# Fitting a nanobody to a DUF406 protein

The surface this nanobody covered, on a DUF406 family protein from Tolumonas, spanned a stretch of β-strand, a helix and nearby loop residues. It offered a mixture of hydrophobic, acidic and basic side chains.

Target sequence, possibly one domain of the protein: MTTVDHMEEVCEACGCVAEVGTIIRDGDDLVMIPVEGDNEEDARARQERYIAVAKEACPDVLVSSELQTVEDGVVLNTTLQFTCTAEKMIFEMRARFVR

Starting nanobody: QVQLVESGGGLVQAGDSLRLSCAASGRTSRIYLMAWFRQAPGKEREFVAAIVWNDGSTYYADSVRGRFTISKDNAKNTVNLRMNSLKSEDTAIYYCAADRLVFPSLLGQVDYYEYWGQGTQVTVSS

On the target, the strand supplied Val31, Ile33, Pro34 and Glu36, and the helix supplied Lys88, Met89, Phe91, Glu92, Ala95 and Arg96. Asp72 and Arg99 lay in loops. Numbering is sequential along each chain and follows no antibody scheme.

In each round, a script mutated the best nanobody so far, called the template. All structures and binding outcomes here were predicted by computer, and none was measured in a lab.

## Round 1: P104E

Pro104, in the nanobody's CDR3 loop, became glutamate. The starting design could not be placed reliably on the target, so the proline had no known partners. The mutant scored far above it and became the template.

Glu104 formed a salt bridge with target Lys88 and a backbone hydrogen bond with target Glu92. The charge pairing probably helped, as may the removal of proline, which restricts the backbone and has no amide hydrogen to donate.

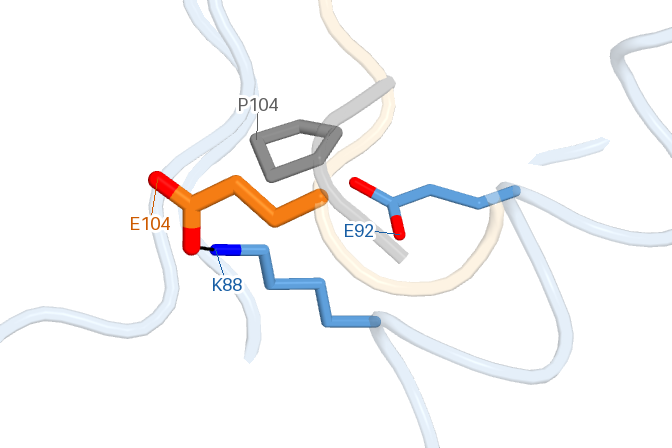
P104E near target Lys88 and Glu92, with the old side chain in gray, the new one in orange and target residues in blue. The close-ups each come from a single predicted structure, whose polar contacts are dashed; some don't hold up in repeat predictions, and the text doesn't count them.

## Round 2: E104I

Isoleucine replaced Glu104, the partner of target Lys88 and Glu92. This design scored below the template and was dropped.

The backbone hydrogen bond survived, but the salt bridge did not. That suggests the negative charge contributed something beyond simply replacing proline.

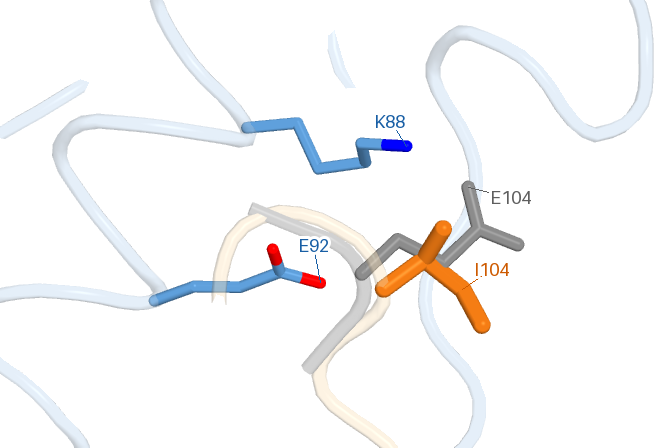
E104I beside target Lys88 and Glu92.

## Round 3: Y112R

Tyr112 in CDR3, which made a backbone hydrogen bond with target Arg99, became arginine. By the model, the mutant was less likely to bind, so the template stayed.

Arg112 found no lasting contact. A positive side chain may have been unwelcome near target Arg96 and Arg99, and losing the aromatic ring could also have mattered.

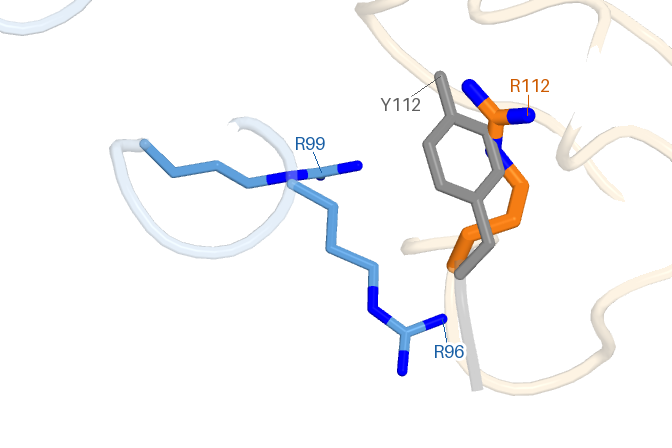
Y112R with target Arg96 and Arg99.

## Round 4: R30K

Arg30 in CDR1 lay against target Glu36 and formed a salt bridge with it. With lysine there, the design scored about level with the template, which was retained.

Lys30 kept both interactions, although the nanobody's Arg100 lost its own bridge to Glu36. Either positive side chain seemed to serve at position 30.

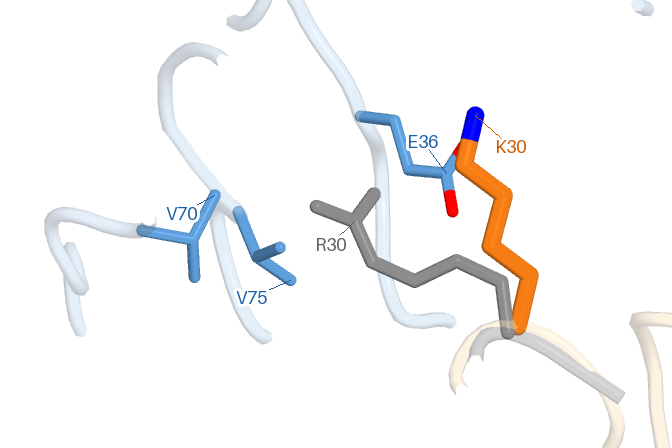
R30K near target Glu36, Val70 and Val75.

## Round 5: F103V

Valine replaced CDR3's Phe103, whose ring nestled among Val31 and Ile33 of the target's strand and Phe91, Glu92 and Ala95 of its helix. The result scored far below the template and was discarded.

The model could no longer settle on a binding position. Valine was probably too short to fill this largely hydrophobic site.

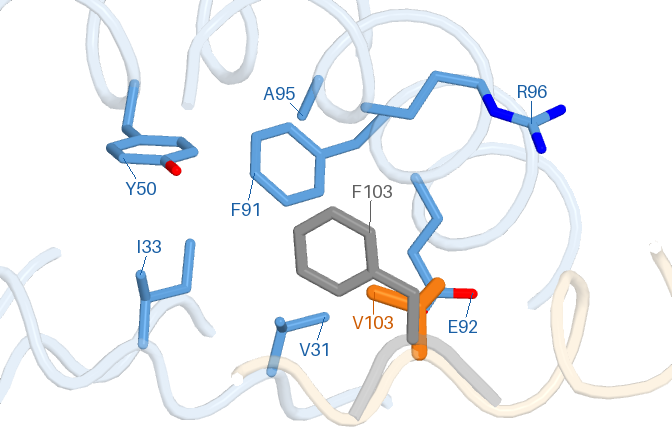
F103V laid onto the earlier design's pose, among target Val31, Ile33, Phe91, Glu92 and Ala95.

## Round 6: R30S/E114D

Serine replaced Arg30, which paired with target Glu36, and aspartate replaced CDR3's Glu114, which only grazed target Arg99. The pair scored below the template and was not kept.

Ser30 merely brushed Glu36, and Asp114 remained marginal. The nanobody's Leu101 also shifted from target Arg99 to Ile33. The lost salt bridge is a plausible cause, though the two mutations were not separated.

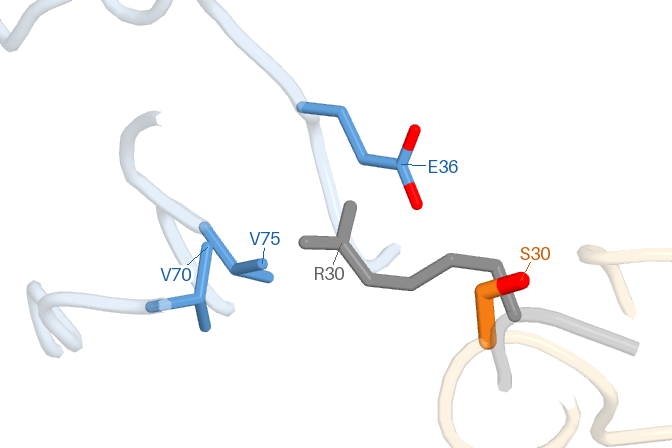
R30S beside target Glu36, Val70 and Val75.

## Round 7: F103W

Phe103, seated between the target's strand and helix, became tryptophan. The model judged this design far less likely to bind, and phenylalanine stayed.

No reliable placement emerged. Tryptophan is aromatic too, but its double ring may have been too bulky. Together with the valine result, this pointed to a site selective for size and shape.

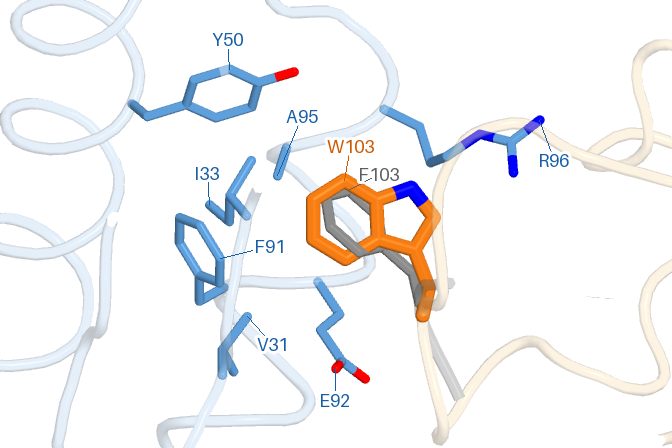
F103W among target Val31, Ile33, Phe91, Glu92 and Ala95.

## Round 8: Y112L

Leucine took the place of Tyr112, which had a backbone hydrogen bond to target Arg99. The mutant scored below the template and was set aside.

Leu112 kept that bond, so the contacts did not explain the drop. Since both leucine and arginine removed a ring, an aromatic residue may help support the loop.

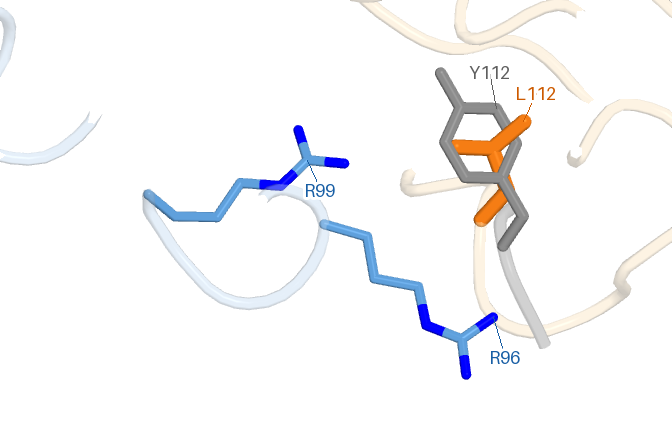
Y112L near target Arg96 and Arg99.

## Round 9: R100L/Y112F

In CDR3, Arg100 became leucine and Tyr112 became phenylalanine. The arginine had bridged to target Glu36 while sitting close to the like-charged target Arg99, the tyrosine's hydrogen-bond partner. This design scored above the template, and both mutations were carried forward.

Leu100 rested against target Pro34 and Glu36, while Phe112 preserved the ring and the backbone bond. Nonpolar contact and relief from repulsion may have outweighed the lost salt bridge, but neither mutation can be credited alone.

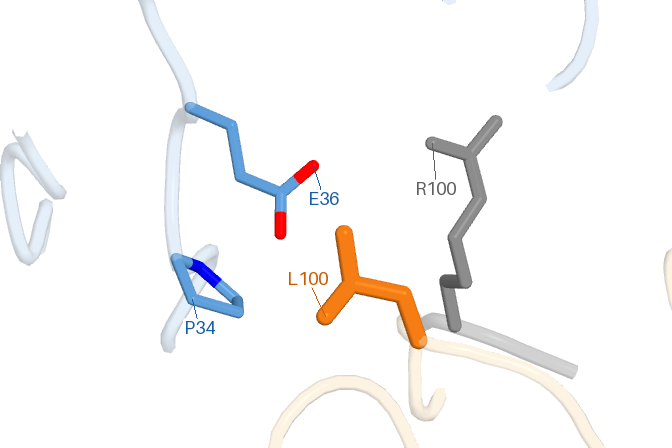
R100L with target Pro34 and Glu36.

## Round 10: D111A

Asp111 in CDR3, which formed a salt bridge with target Arg96, was trimmed to alanine. Binding became less likely, by the model, and the template stood.

Ala111 had no consistent partner. The charge pair had probably helped hold CDR3 against the helix.

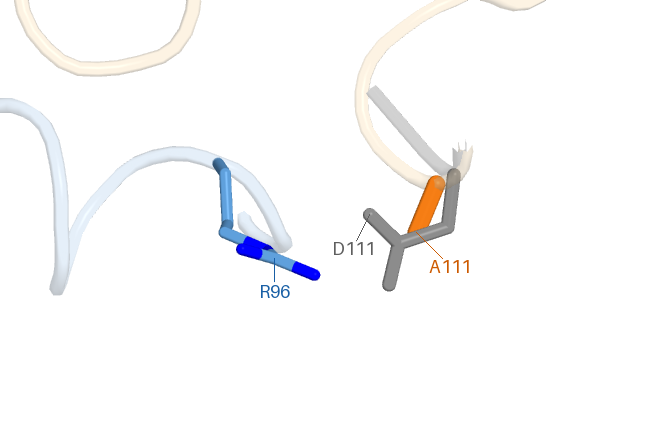
D111A beside target Arg96.

## Round 11: Y32M/L100M

Methionine replaced both CDR1's Tyr32, which touched target Pro34, and Leu100, which touched target Pro34 and Glu36. The design scored about the same as the template and was not adopted.

The nanobody's Met32 made no persistent contact, and its Met100 only skimmed the two target residues. These particular packing contacts apparently contributed little.

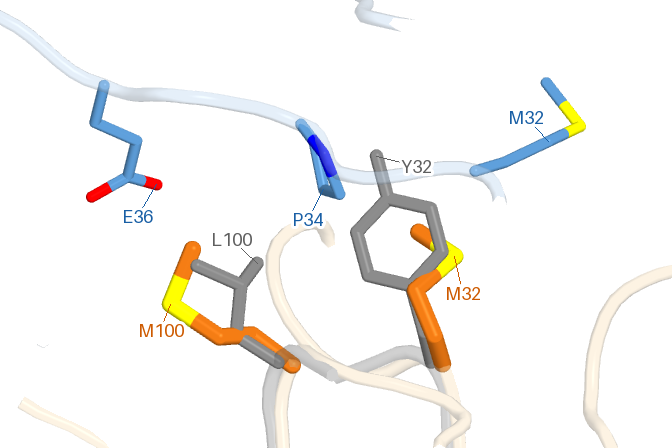
Y32M/L100M near the target's own Met32, Pro34 and Glu36.

## Round 12: Y32F

Tyr32, lying against target Pro34, became phenylalanine. The model found the mutant about as likely to bind, leaving the template unchanged.

Phe32 kept the contact with Pro34, so the tyrosine's hydroxyl appeared dispensable.

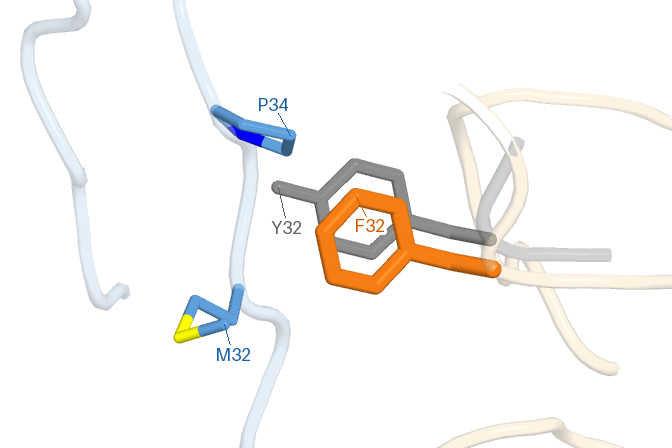
Y32F with target Met32 and Pro34.

## Round 13: S105K/D111Y

Lysine replaced CDR3's Ser105, which touched target Met89 and held target Glu92 through backbone and side-chain hydrogen bonds. Tyrosine replaced Asp111, the partner of target Arg96. The combination scored far below the template and was rejected.

Its position on the target became uncertain. Lysine may have crowded a space suited to serine, while tyrosine could not form the salt bridge. The drop exceeded that of D111A, but either bulky newcomer could have been responsible.

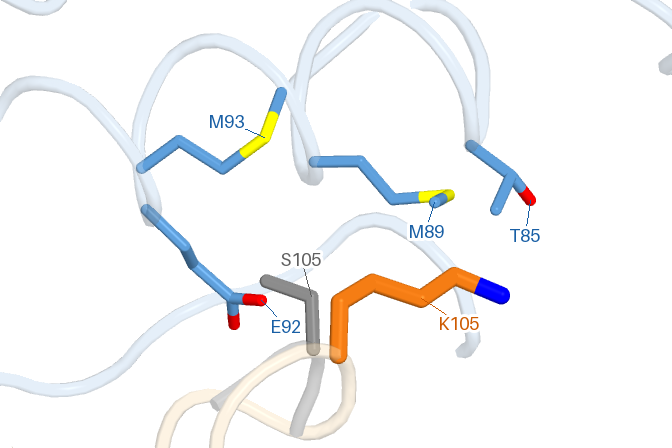
S105K laid onto the earlier design's pose, near target Thr85, Met89, Glu92 and Met93.

## Round 14: S29R

Ser29 in CDR1, which had no stable contact with the target, became arginine. The mutant scored above the template and replaced it.

Arg29 formed salt bridges with target Glu36 and Asp72. Its length and positive charge likely let it engage an acidic patch that serine could not reach.

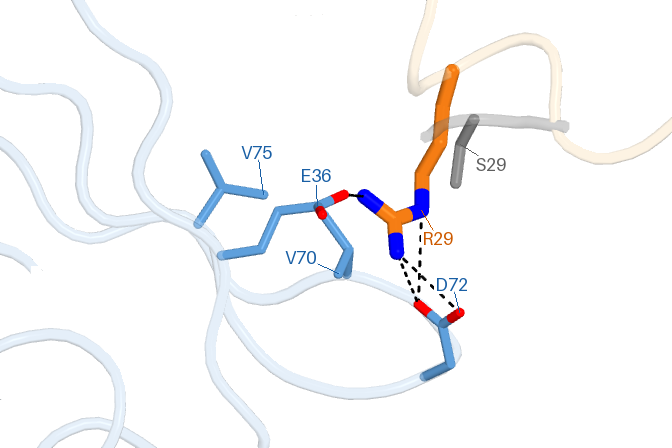
S29R among target Glu36, Val70, Asp72 and Val75.

## Round 15: R30S/L101I

Arg30, paired with target Glu36, became serine, and CDR3's Leu101, which leaned on target Arg99, became isoleucine. By the model, this design was far less likely to bind, and it was dropped.

Ser30 made a hydrogen bond to Glu36 in place of the salt bridge. Ile101 met target Ile33 instead of Arg99, and the nanobody's Leu100 lost touch with target Pro34. Weaker charge pairing and rearranged packing may have compounded each other.

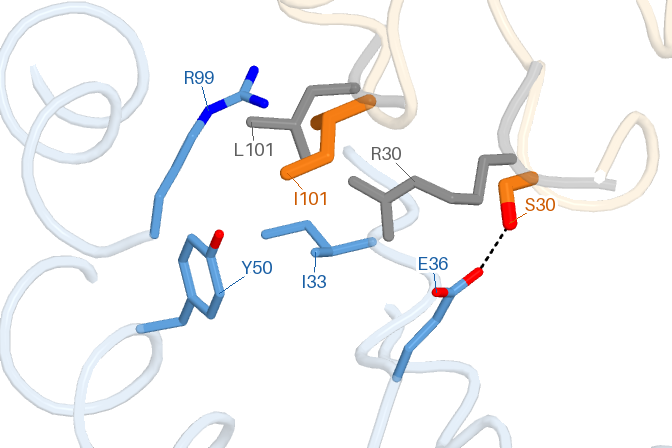
R30S/L101I with target Ile33, Glu36, Tyr50 and Arg99.

## Round 16: N54D/L101I

Aspartate replaced CDR2's Asn54, which had no regular partner, and isoleucine replaced Leu101 beside target Arg99. The design scored below the template and was not kept.

Asp54 likewise stayed unengaged, while Ile101 touched both Ile33 and Arg99 on the target. These contacts offered no clear reason for the decline.

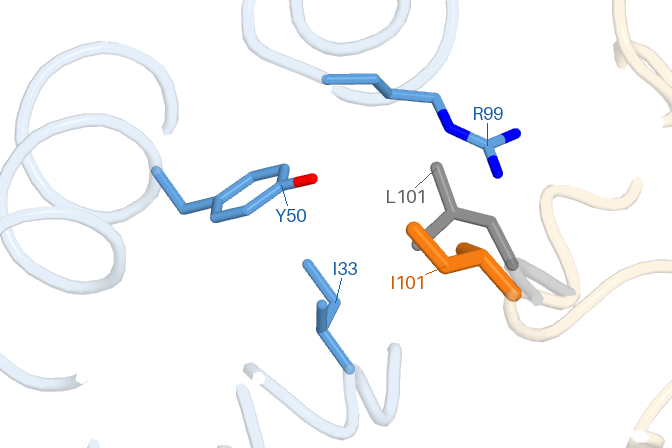
L101I near target Ile33, Tyr50 and Arg99.

## Round 17: L101I

Leu101, resting on target Arg99, was changed to isoleucine by itself. The mutant scored below the template, so leucine remained.

Ile101 again touched target Ile33 and Arg99, so an added contact did not guarantee a gain. Isoleucine branches closer to the backbone and may have strained the loop. This mutation could account for round 16, and the larger drop in round 15 suggests R30S carried a cost of its own.

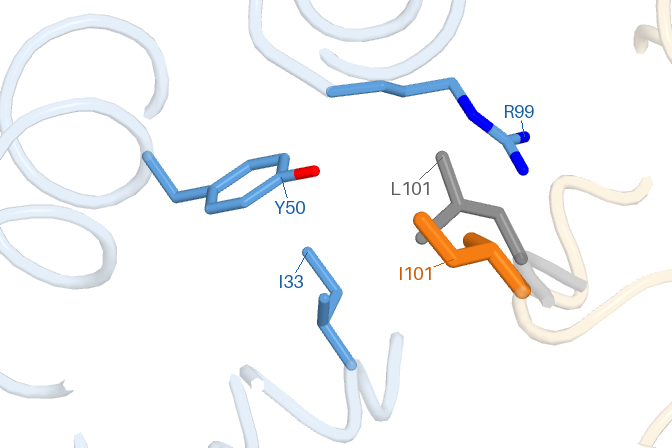
L101I with target Ile33, Tyr50 and Arg99.

## The final design

The best design was the template from round 14, carrying S29R/R100L/P104E/Y112F. It scored far above the starting nanobody and had a confidently predicted interface.

Final sequence: QVQLVESGGGLVQAGDSLRLSCAASGRTRRIYLMAWFRQAPGKEREFVAAIVWNDGSTYYADSVRGRFTISKDNAKNTVNLRMNSLKSEDTAIYYCAADLLVFESLLGQVDFYEYWGQGTQVTVSS

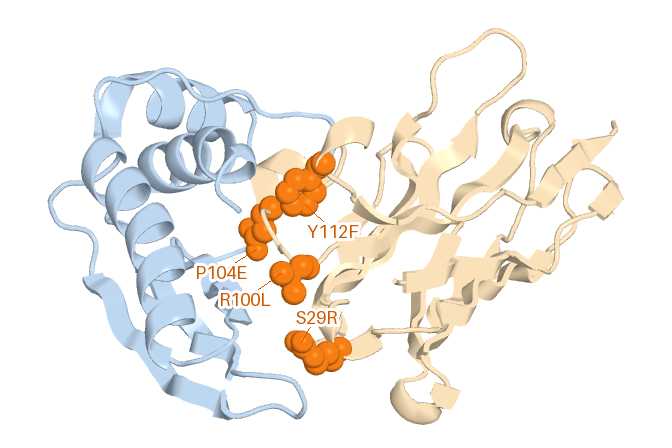
The final complex, with the target in pale blue, the nanobody in pale orange and side chains that differ from the start as orange spheres.

## What this target wants

The predictions favor an interface built around CDR3, with Phe103 between the target's strand and helix. Around it, they favor acidic binder residues facing the helix's positive charges: Glu104 for Lys88 and Asp111 for Arg96. Leucine is preferred over isoleucine at 101, against target Arg99. A small hydrogen-bonding residue at 105 appears to suit target Glu92, although that position was never changed alone.

In CDR1, the predictions favor positive charge facing target Glu36 and Asp72, with arginine at 29 and arginine or lysine at 30. The final model also paired binder Arg27 with target Asp72 and binder Asp99 with target Arg99, and set binder Leu106 against target Arg96, but those positions went untested.

A nonpolar residue at binder position 100 and phenylalanine at 112 were favored together, while position 32 was tolerant. By the model, the changes to avoid are resizing Phe103, leaving proline at 104, removing the ring at 112, and stripping the charge from 104, 111 or, probably, 30.